Q: The target is a C2H2-type domain-containing protein from Micromonospora.

Target sequence: MSAMRHTIRPFGVTAHPEWCAPDRCGYLVPPVMAHMARRHRGQMHRVGDSRASGVVATYLIAADGLGPMVGVHATCRAGNTWAELTLPQAADLAEHLLGLLEQAAGDQGADDE

Starting minibinder: GFRRELERLNRRVQRALDRIIFDLDDERAARDILDLFAQIMRLFREFGMPDFADFYSQLDRSLRRAMRDPENQLDLYIIISPDSYNYVEGVLAL

Predicted structure:
Amino acid sequence: MSAMRHTIRPFGVTAHPEWCAPDRCGYLVPPVMAHMARRHRGQMHRVGDSRASGVVATYLIAADGLGPMVGVHATCRAGNTWAELTLPQAADLAEHLLGLLEQAAGDQGADDE
Amino acid sequence: GFRRELERLNRRVQRALDRIIFDLDDERAARDILDLFAQIMRLFREFGMPDFADFYSQLDRSLRRAMRDPENQLDLYIIISPDSYNYVEGVLAL
């Protein structure tokens, strides 16, 4: 029963960010590991197919009282891995992805005749 | 000792998580993970670290919730993987 996530909340979040998904937020940890406690996590957005080429999932993540980062998680037949990006790093990634789409579109449109 | 055994159990957890993230119907992998969580909790208790075991009780509950929630199942397994890995890395860094 996950009701204990609300009852004692000793690292329990006193205020969730508006983007926080309560069912994915916060774990009780020993005080010496408090930096891992109260990690807020947002809804996950996925692209891809887990049984084919793989899945990339993204979500907001933040330690309690700190600004968000972007979690990026990739899965495929070989396994799963993840990274946590600062907002500027996530912006760079988005710009690179859009640039790749532009390259692909420009290559198709470069042929005249 | 404790460090070597914790590392070994953690590697087995991660491999079983790889299995179930890739194939959500792999109920054997889910059961393997629950058993491994129990082994890690026993390891912490045997070495006088019962407070550290409580984290795995929380992961156990999250995994069981994922097993019952097909619509959110993949998301929940994806979250458990880094949480379990990072916790062990944090413990080993103490």

A: The structures and binding effects that follow are all computed, so however plausible they seem, none is a measurement.

Q: With the starting design as the reference, what does F22->P do in the binder's first helix?

A: The mutant is predicted to bind far worse. F22 rests against the target's C76 and R77, whereas with proline no reliable bound arrangement emerges. Proline removes the aromatic ring and lacks the backbone NH used in helical hydrogen bonding, so it probably costs both contact and local shape.

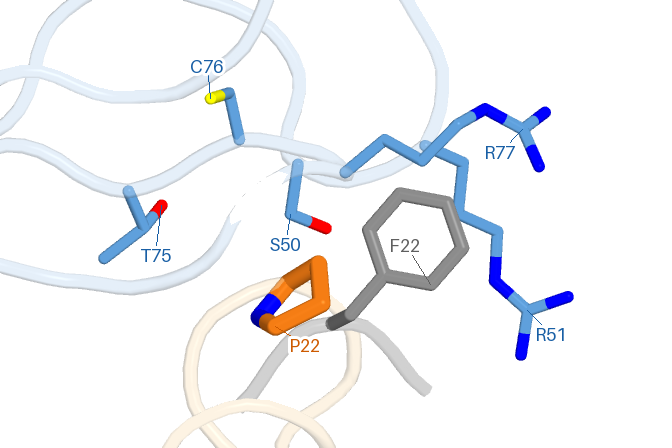
F22->P overlaid on the reference's pose near target R51, C76 and R77, with the old side chain gray, the new one orange and target residues blue. The close-ups each come from a single predicted structure, whose polar contacts are dashed; the text goes by what most predictions agree on, which may be fewer bonds.

Q: What about Q58->L in helix 3 together with P82->M in helix 4?

A: Predicted affinity is essentially unchanged, so neither is kept. Leucine still touches the target's Y27 but cannot make glutamine's hydrogen bond to the backbone of target L28. Methionine extends proline's contact with target W82 to Y59 and H73. A loss and a gain may be cancelling.

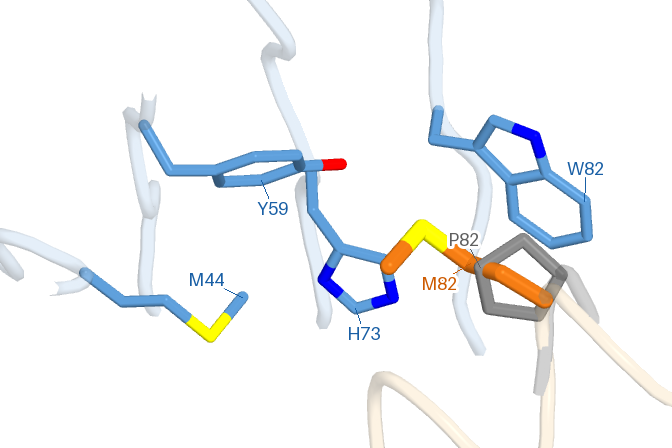
P82->M beside target Y59, H73 and W82.

Q: How does F52->H in helix 3 fare?

A: The modelled interaction gets stronger, and this mutant becomes the reference. Phenylalanine lies against target P30 and M33; histidine keeps only M33, while the neighbouring binder residue D51 picks up P30. A smaller, more polar ring may let this stretch settle better, though the contacts alone do not clearly explain the gain.

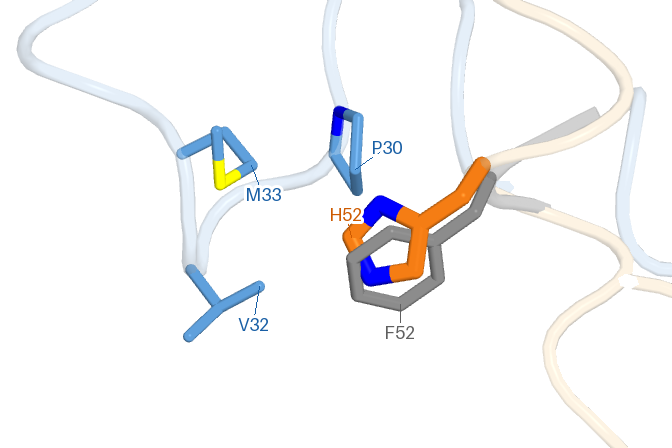
F52->H with target P30, V32 and M33.

Q: And H52->I combined with D75->Q in helix 4?

A: Predicted affinity decreases sharply, and the mutant cannot be placed on the target with confidence. In the reference, H52 touches target M33, while D75 lies against target M44 and forms salt bridges with R24 and R46. Neutral glutamine cannot form those bridges, a plausible cause, but the isoleucine may contribute too.

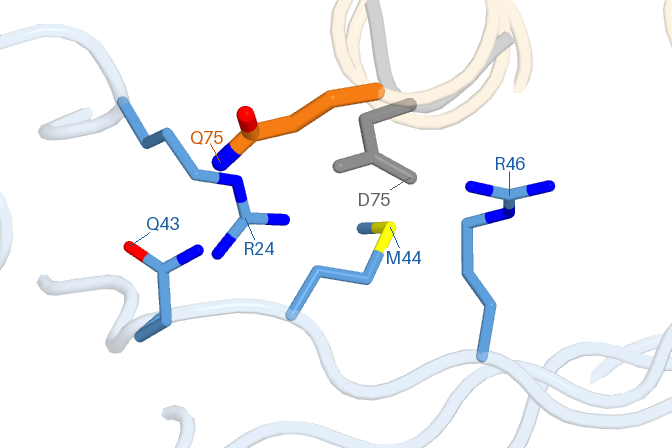
D75->Q among target R24, M44 and R46.

Q: What happens with D75->Y alone?

A: This one is predicted to bind much worse, with no dependable model of the complex. Tyrosine puts a bulky, uncharged ring where a small carboxylate pairs with the target's R24 and R46. The position seems to need negative charge, compactness or both.

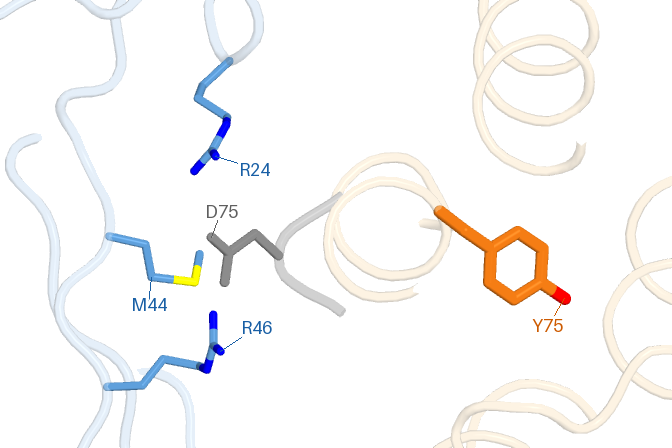
D75->Y superimposed on the reference's pose, with target R24, M44 and R46.

Q: What does I78->M in helix 4 do?

A: Predicted affinity increases, and the replacement joins H52 in the reference. Methionine retains isoleucine's contacts with target M44 and H73, adds T75, and its backbone hydrogen-bonds to H73. Binder L94 also gains contact with target M33. A longer, flexible, unbranched side chain probably fits better across the target's strands here.

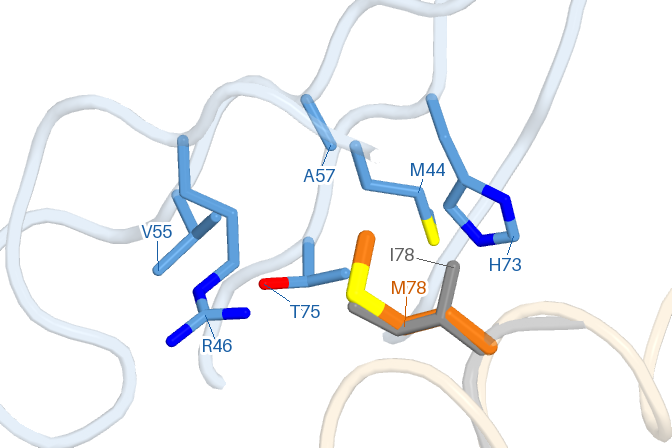
I78->M near target M44, H73 and T75.

Q: How about H52->E with P82->H?

A: The modelled interaction stays about as strong, and the reference stands. Where proline touches target H73 and W82, histidine hydrogen-bonds to R41, W82 and E84, and binder M78 reaches target A57. However, glutamate at 52 trades target M33 for M4, binder D51 leaves target P30, and the hydrogen bonds from binder Q58 and M78 disappear. Polar gains at 82 may be offset by these losses.

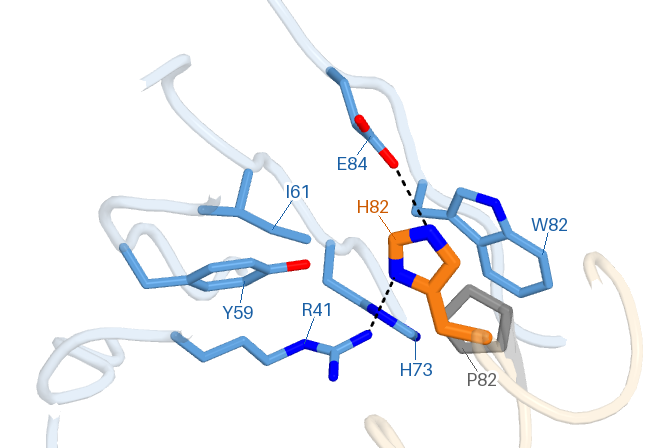
P82->H with target R41, W82 and E84.

Q: What comes of F22->Y?

A: There is no real change in predicted affinity, so phenylalanine stays. In the current reference it touches target S50, R51, C76 and R77; tyrosine keeps only the two arginines. Aromatic rings lie well along arginine side chains, which may be enough here, and the hydroxyl brings no evident benefit.

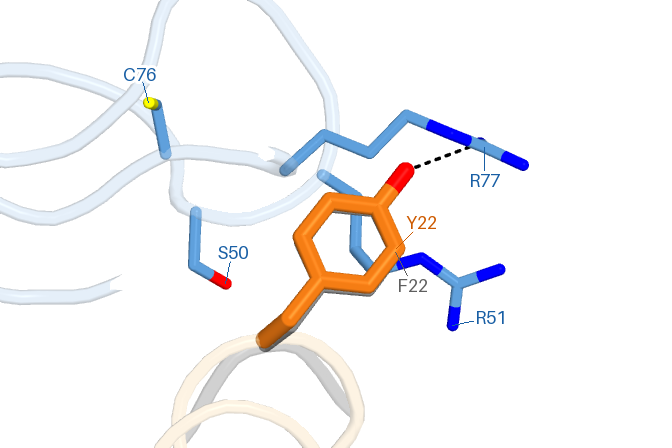
F22->Y beside target S50, R51, C76 and R77.

Q: And D83->N in helix 4?

A: The modelled interaction gets far weaker, and the binder's placement becomes uncertain. D83 sits against target Y27 and forms a salt bridge with R41. Asparagine is almost the same size but neutral, which points to the charge as the important feature.

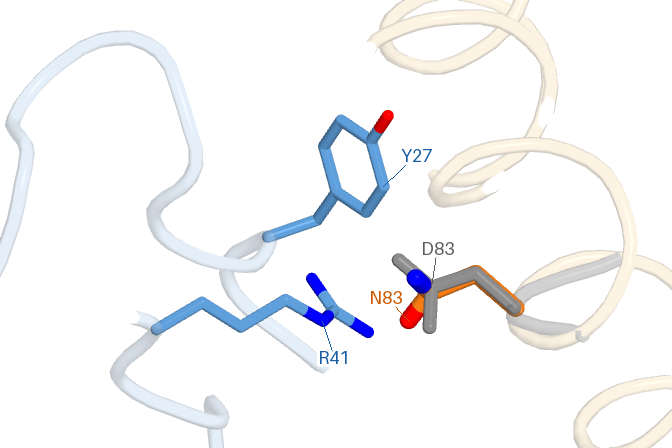
D83->N laid over the reference's pose, with target Y27 and R41.

Q: What about D75->R together with I79->W?

A: The pair is predicted to bind far worse and yields no convincing complex. Arginine would bring positive charge to the target's R24 and R46, which D75 attracts. Tryptophan could crowd the space that I79 occupies among target R24, R41 and M44. Either might suffice, and this mutant cannot separate them.

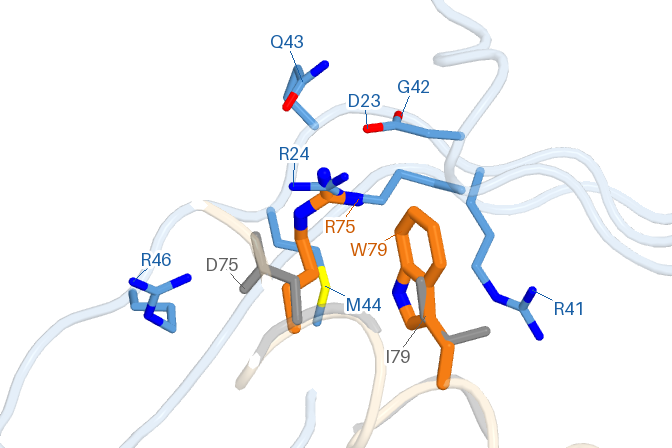
D75->R and I79->W set on the reference's pose, among target R24, R41, M44 and R46.

Q: How does Y87->W in helix 4 turn out?

A: Predicted affinity decreases steeply, with no trustworthy binding position. Y87 nestles against P30 and M33 in a target loop. Tryptophan is also aromatic, so its wider double ring may simply not fit there.

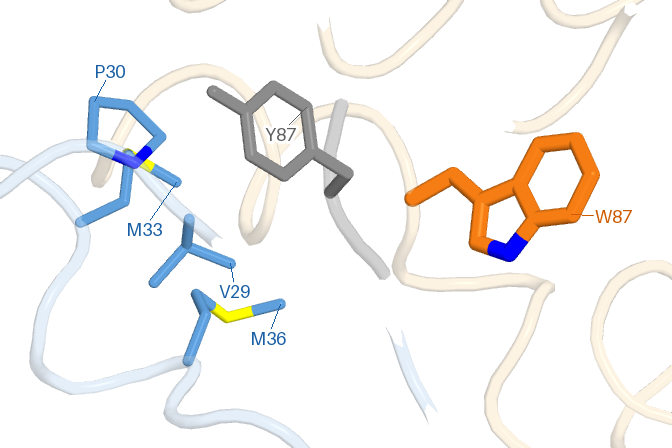
Y87->W overlaid on the reference's pose, near target P30, M33 and M36.

Q: And D18->T in helix 1 with M78->H?

A: The modelled interaction gets much weaker, and no well-defined complex forms. D18 touches target G79 and hydrogen-bonds to N80, including its backbone; threonine may lack the reach to do so. Histidine puts a rigid polar ring where methionine adapts to target M44, H73 and T75. Their separate effects are unknown.

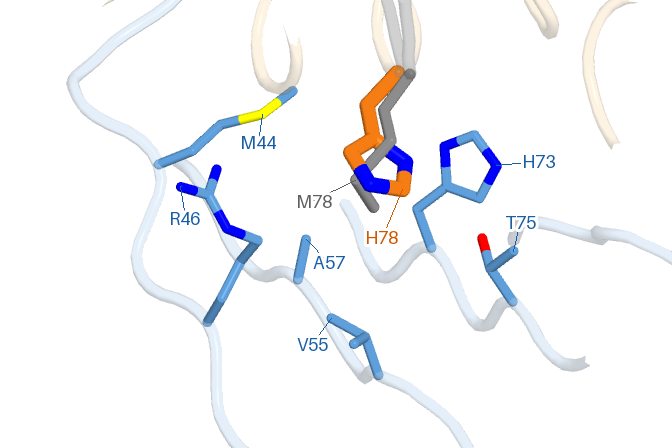
M78->H with target M44, H73 and T75.

Q: What about D18->Q with D23->E in the binder's adjoining loop?

A: This mutant is predicted to bind far worse. Glutamine still touches target G79, but its hydrogen bond goes to the backbone of R77 instead of N80. Binder D23 has a salt bridge with target R51, whereas glutamate holds no lasting contact despite its equal charge. Binder I21 also loses target N80, M78 loses target T75, and Q58 loses its hydrogen bond. The longer side chains may together disturb the fit.

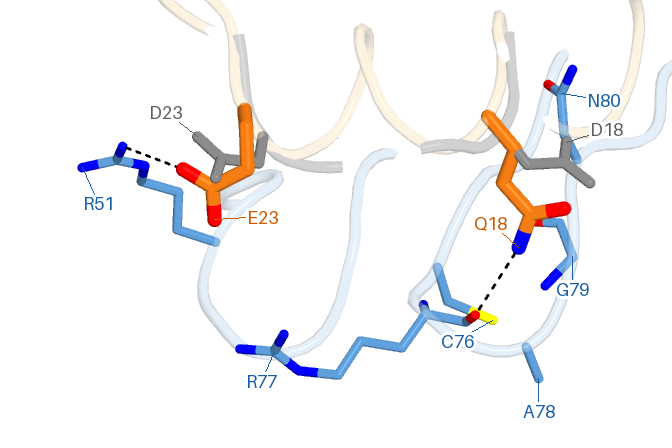
D18->Q and D23->E near target R51, R77, G79 and N80.

Q: What do F55->A in helix 3 and L74->F in helix 4 do together?

A: Predicted affinity decreases greatly, leaving the bound arrangement unresolved. Alanine removes the ring that covers target Y27 and V29, while phenylalanine adds bulk where leucine meets target R46. A gap at one site, crowding at the other, or both could be responsible.

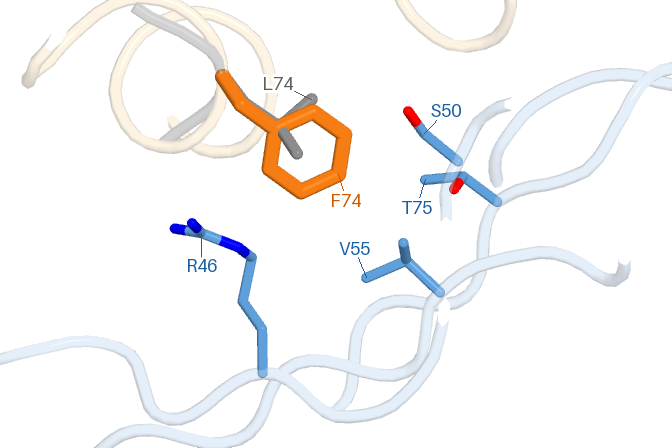
L74->F superimposed on the reference's pose, with target R46 and V55.

Q: And I21->V in helix 1 with L59->R in helix 3?

A: Together they are predicted to bind much worse, without a credible placement. Valine shortens the side chain that touches target T75 and N80. Arginine replaces a nonpolar contact with target Y27 and adds positive charge facing an arginine-rich surface. That looks the harsher replacement, but neither is isolated.

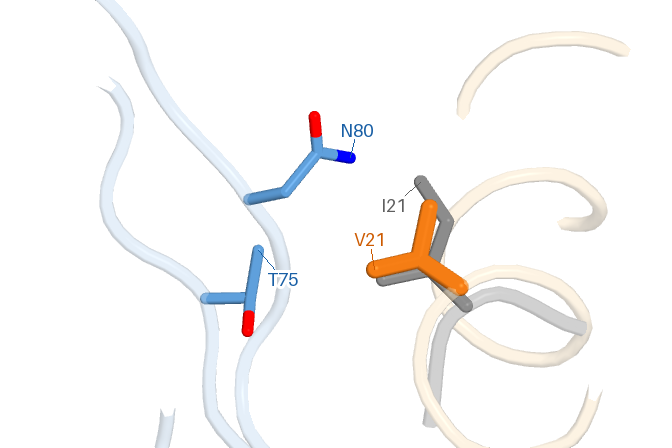
I21->V laid over the reference's pose, beside target T75 and N80.

Q: How about L59->P alone?

A: The modelled interaction gets far weaker, and where the binder sits is unclear. Besides removing the leucine that rests on target Y27, proline probably distorts helix 3, which also presents binder F55 and Q58 to that tyrosine.

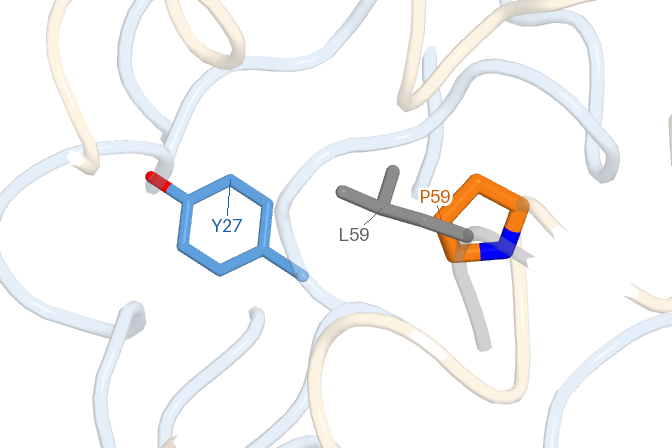
L59->P next to target Y27.

Q: What does Q58->I do?

A: It brings a large decrease in predicted affinity and no reliable complex. Q58 touches target Y27 and hydrogen-bonds to the backbone of L28. Losing that bond is unlikely to be the whole reason, since leucine is tolerated here alongside P82->M. Isoleucine branches close to the backbone, which may suit this helical position poorly.

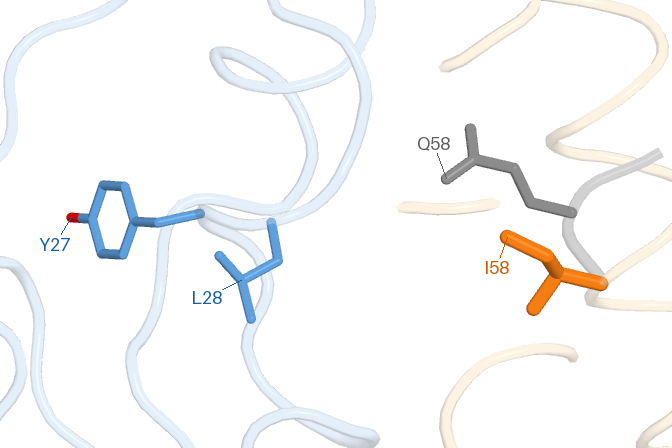
Q58->I with target Y27 and L28.

Q: And I80->K in helix 4?

A: The mutant is predicted to bind far worse, and its position on the target is in doubt. I80 only grazes target Y27, so direct contacts explain little. It may support the binder's own hydrophobic core, where a charged lysine would be disruptive.

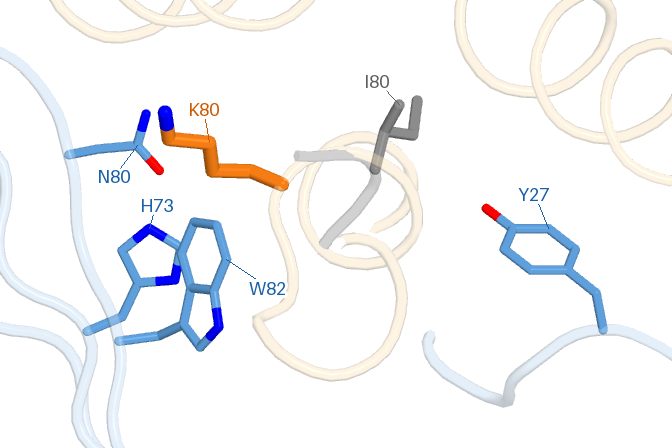
I80->K set on the reference's pose, with target Y27, H73, N80 and W82.

Q: What about I21->M together with P82->Q?

A: Predicted affinity increases, and both replacements enter the reference. Glutamine keeps proline's contacts with target H73 and W82 and adds hydrogen bonds to R41, Y59 and H73. Methionine at 21 keeps target N80 but gives up T75. Binder N72, L74 and M78 gain contacts with target R24, V55 and A57 respectively, while binder F55 loses V29, L94 loses V32, and M78 loses its backbone hydrogen bond. The glutamine's polar network is an appealing explanation, but neither replacement is tested alone.

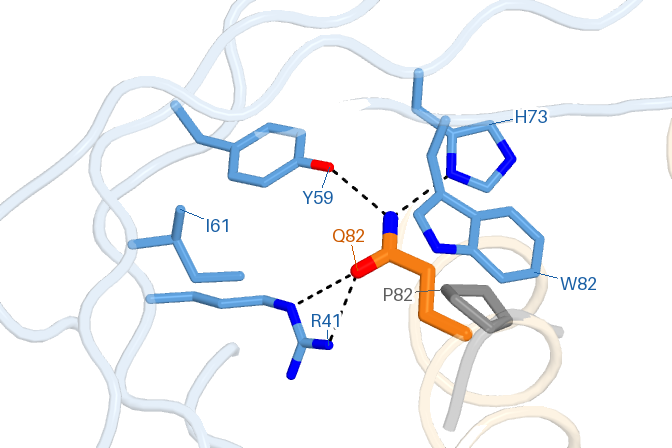
P82->Q among target R41, Y59, H73 and W82.

Q: Which design is best overall?

A: The one carrying I21->M, F52->H, I78->M and P82->Q. It is predicted to bind far better than the starting design, with a confidently modelled interface.

Its sequence is: GFRRELERLNRRVQRALDRIMFDLDDERAARDILDLFAQIMRLFREFGMPDHADFYSQLDRSLRRAMRDPENQLDLYMIISQDSYNYVEGVLAL

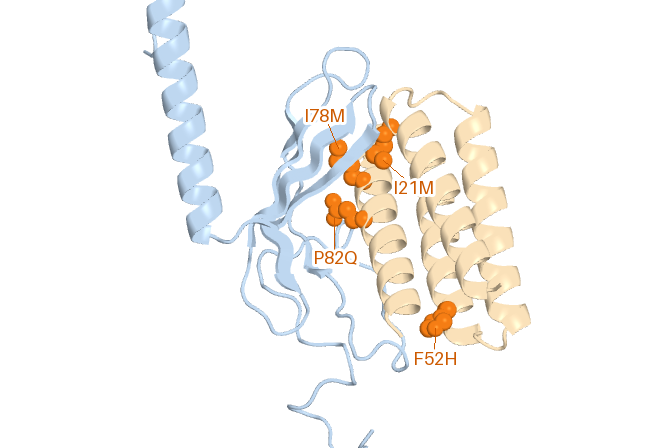
The whole final complex, with the target pale blue, the binder pale orange and side chains that differ from the start shown as orange spheres.

Q: What does this target want from a binder?

A: The predictions favor acidic side chains on helix 4 facing the target's arginines: D75 for R24 and R46, and D83 for R41. Around them they favor moderately sized nonpolar residues, with binder L74, M78 and I79 covering target V55, A57 and M44. The best design has glutamine at 82, hydrogen-bonding to target R41, Y59 and H73, though its benefit is seen only together with binder M21.

On the target's loop, the favored arrangement gathers binder F55, Q58 and L59 around Y27, with Q58 bonding to the L28 backbone, and places binder H52 and Y87 against M33. Helix 1 offers the short D18 to target N80 and an aromatic ring at 22, phenylalanine or tyrosine, to target R77.

The predictions argue against removing the charge at binder positions 75 or 83, proline at 22 or 59, isoleucine at 58, lysine at 80 and tryptophan at 87. Lengthening binder D18 and D23 together is also disfavored, so keeping a similar chemistry is not enough when reach changes.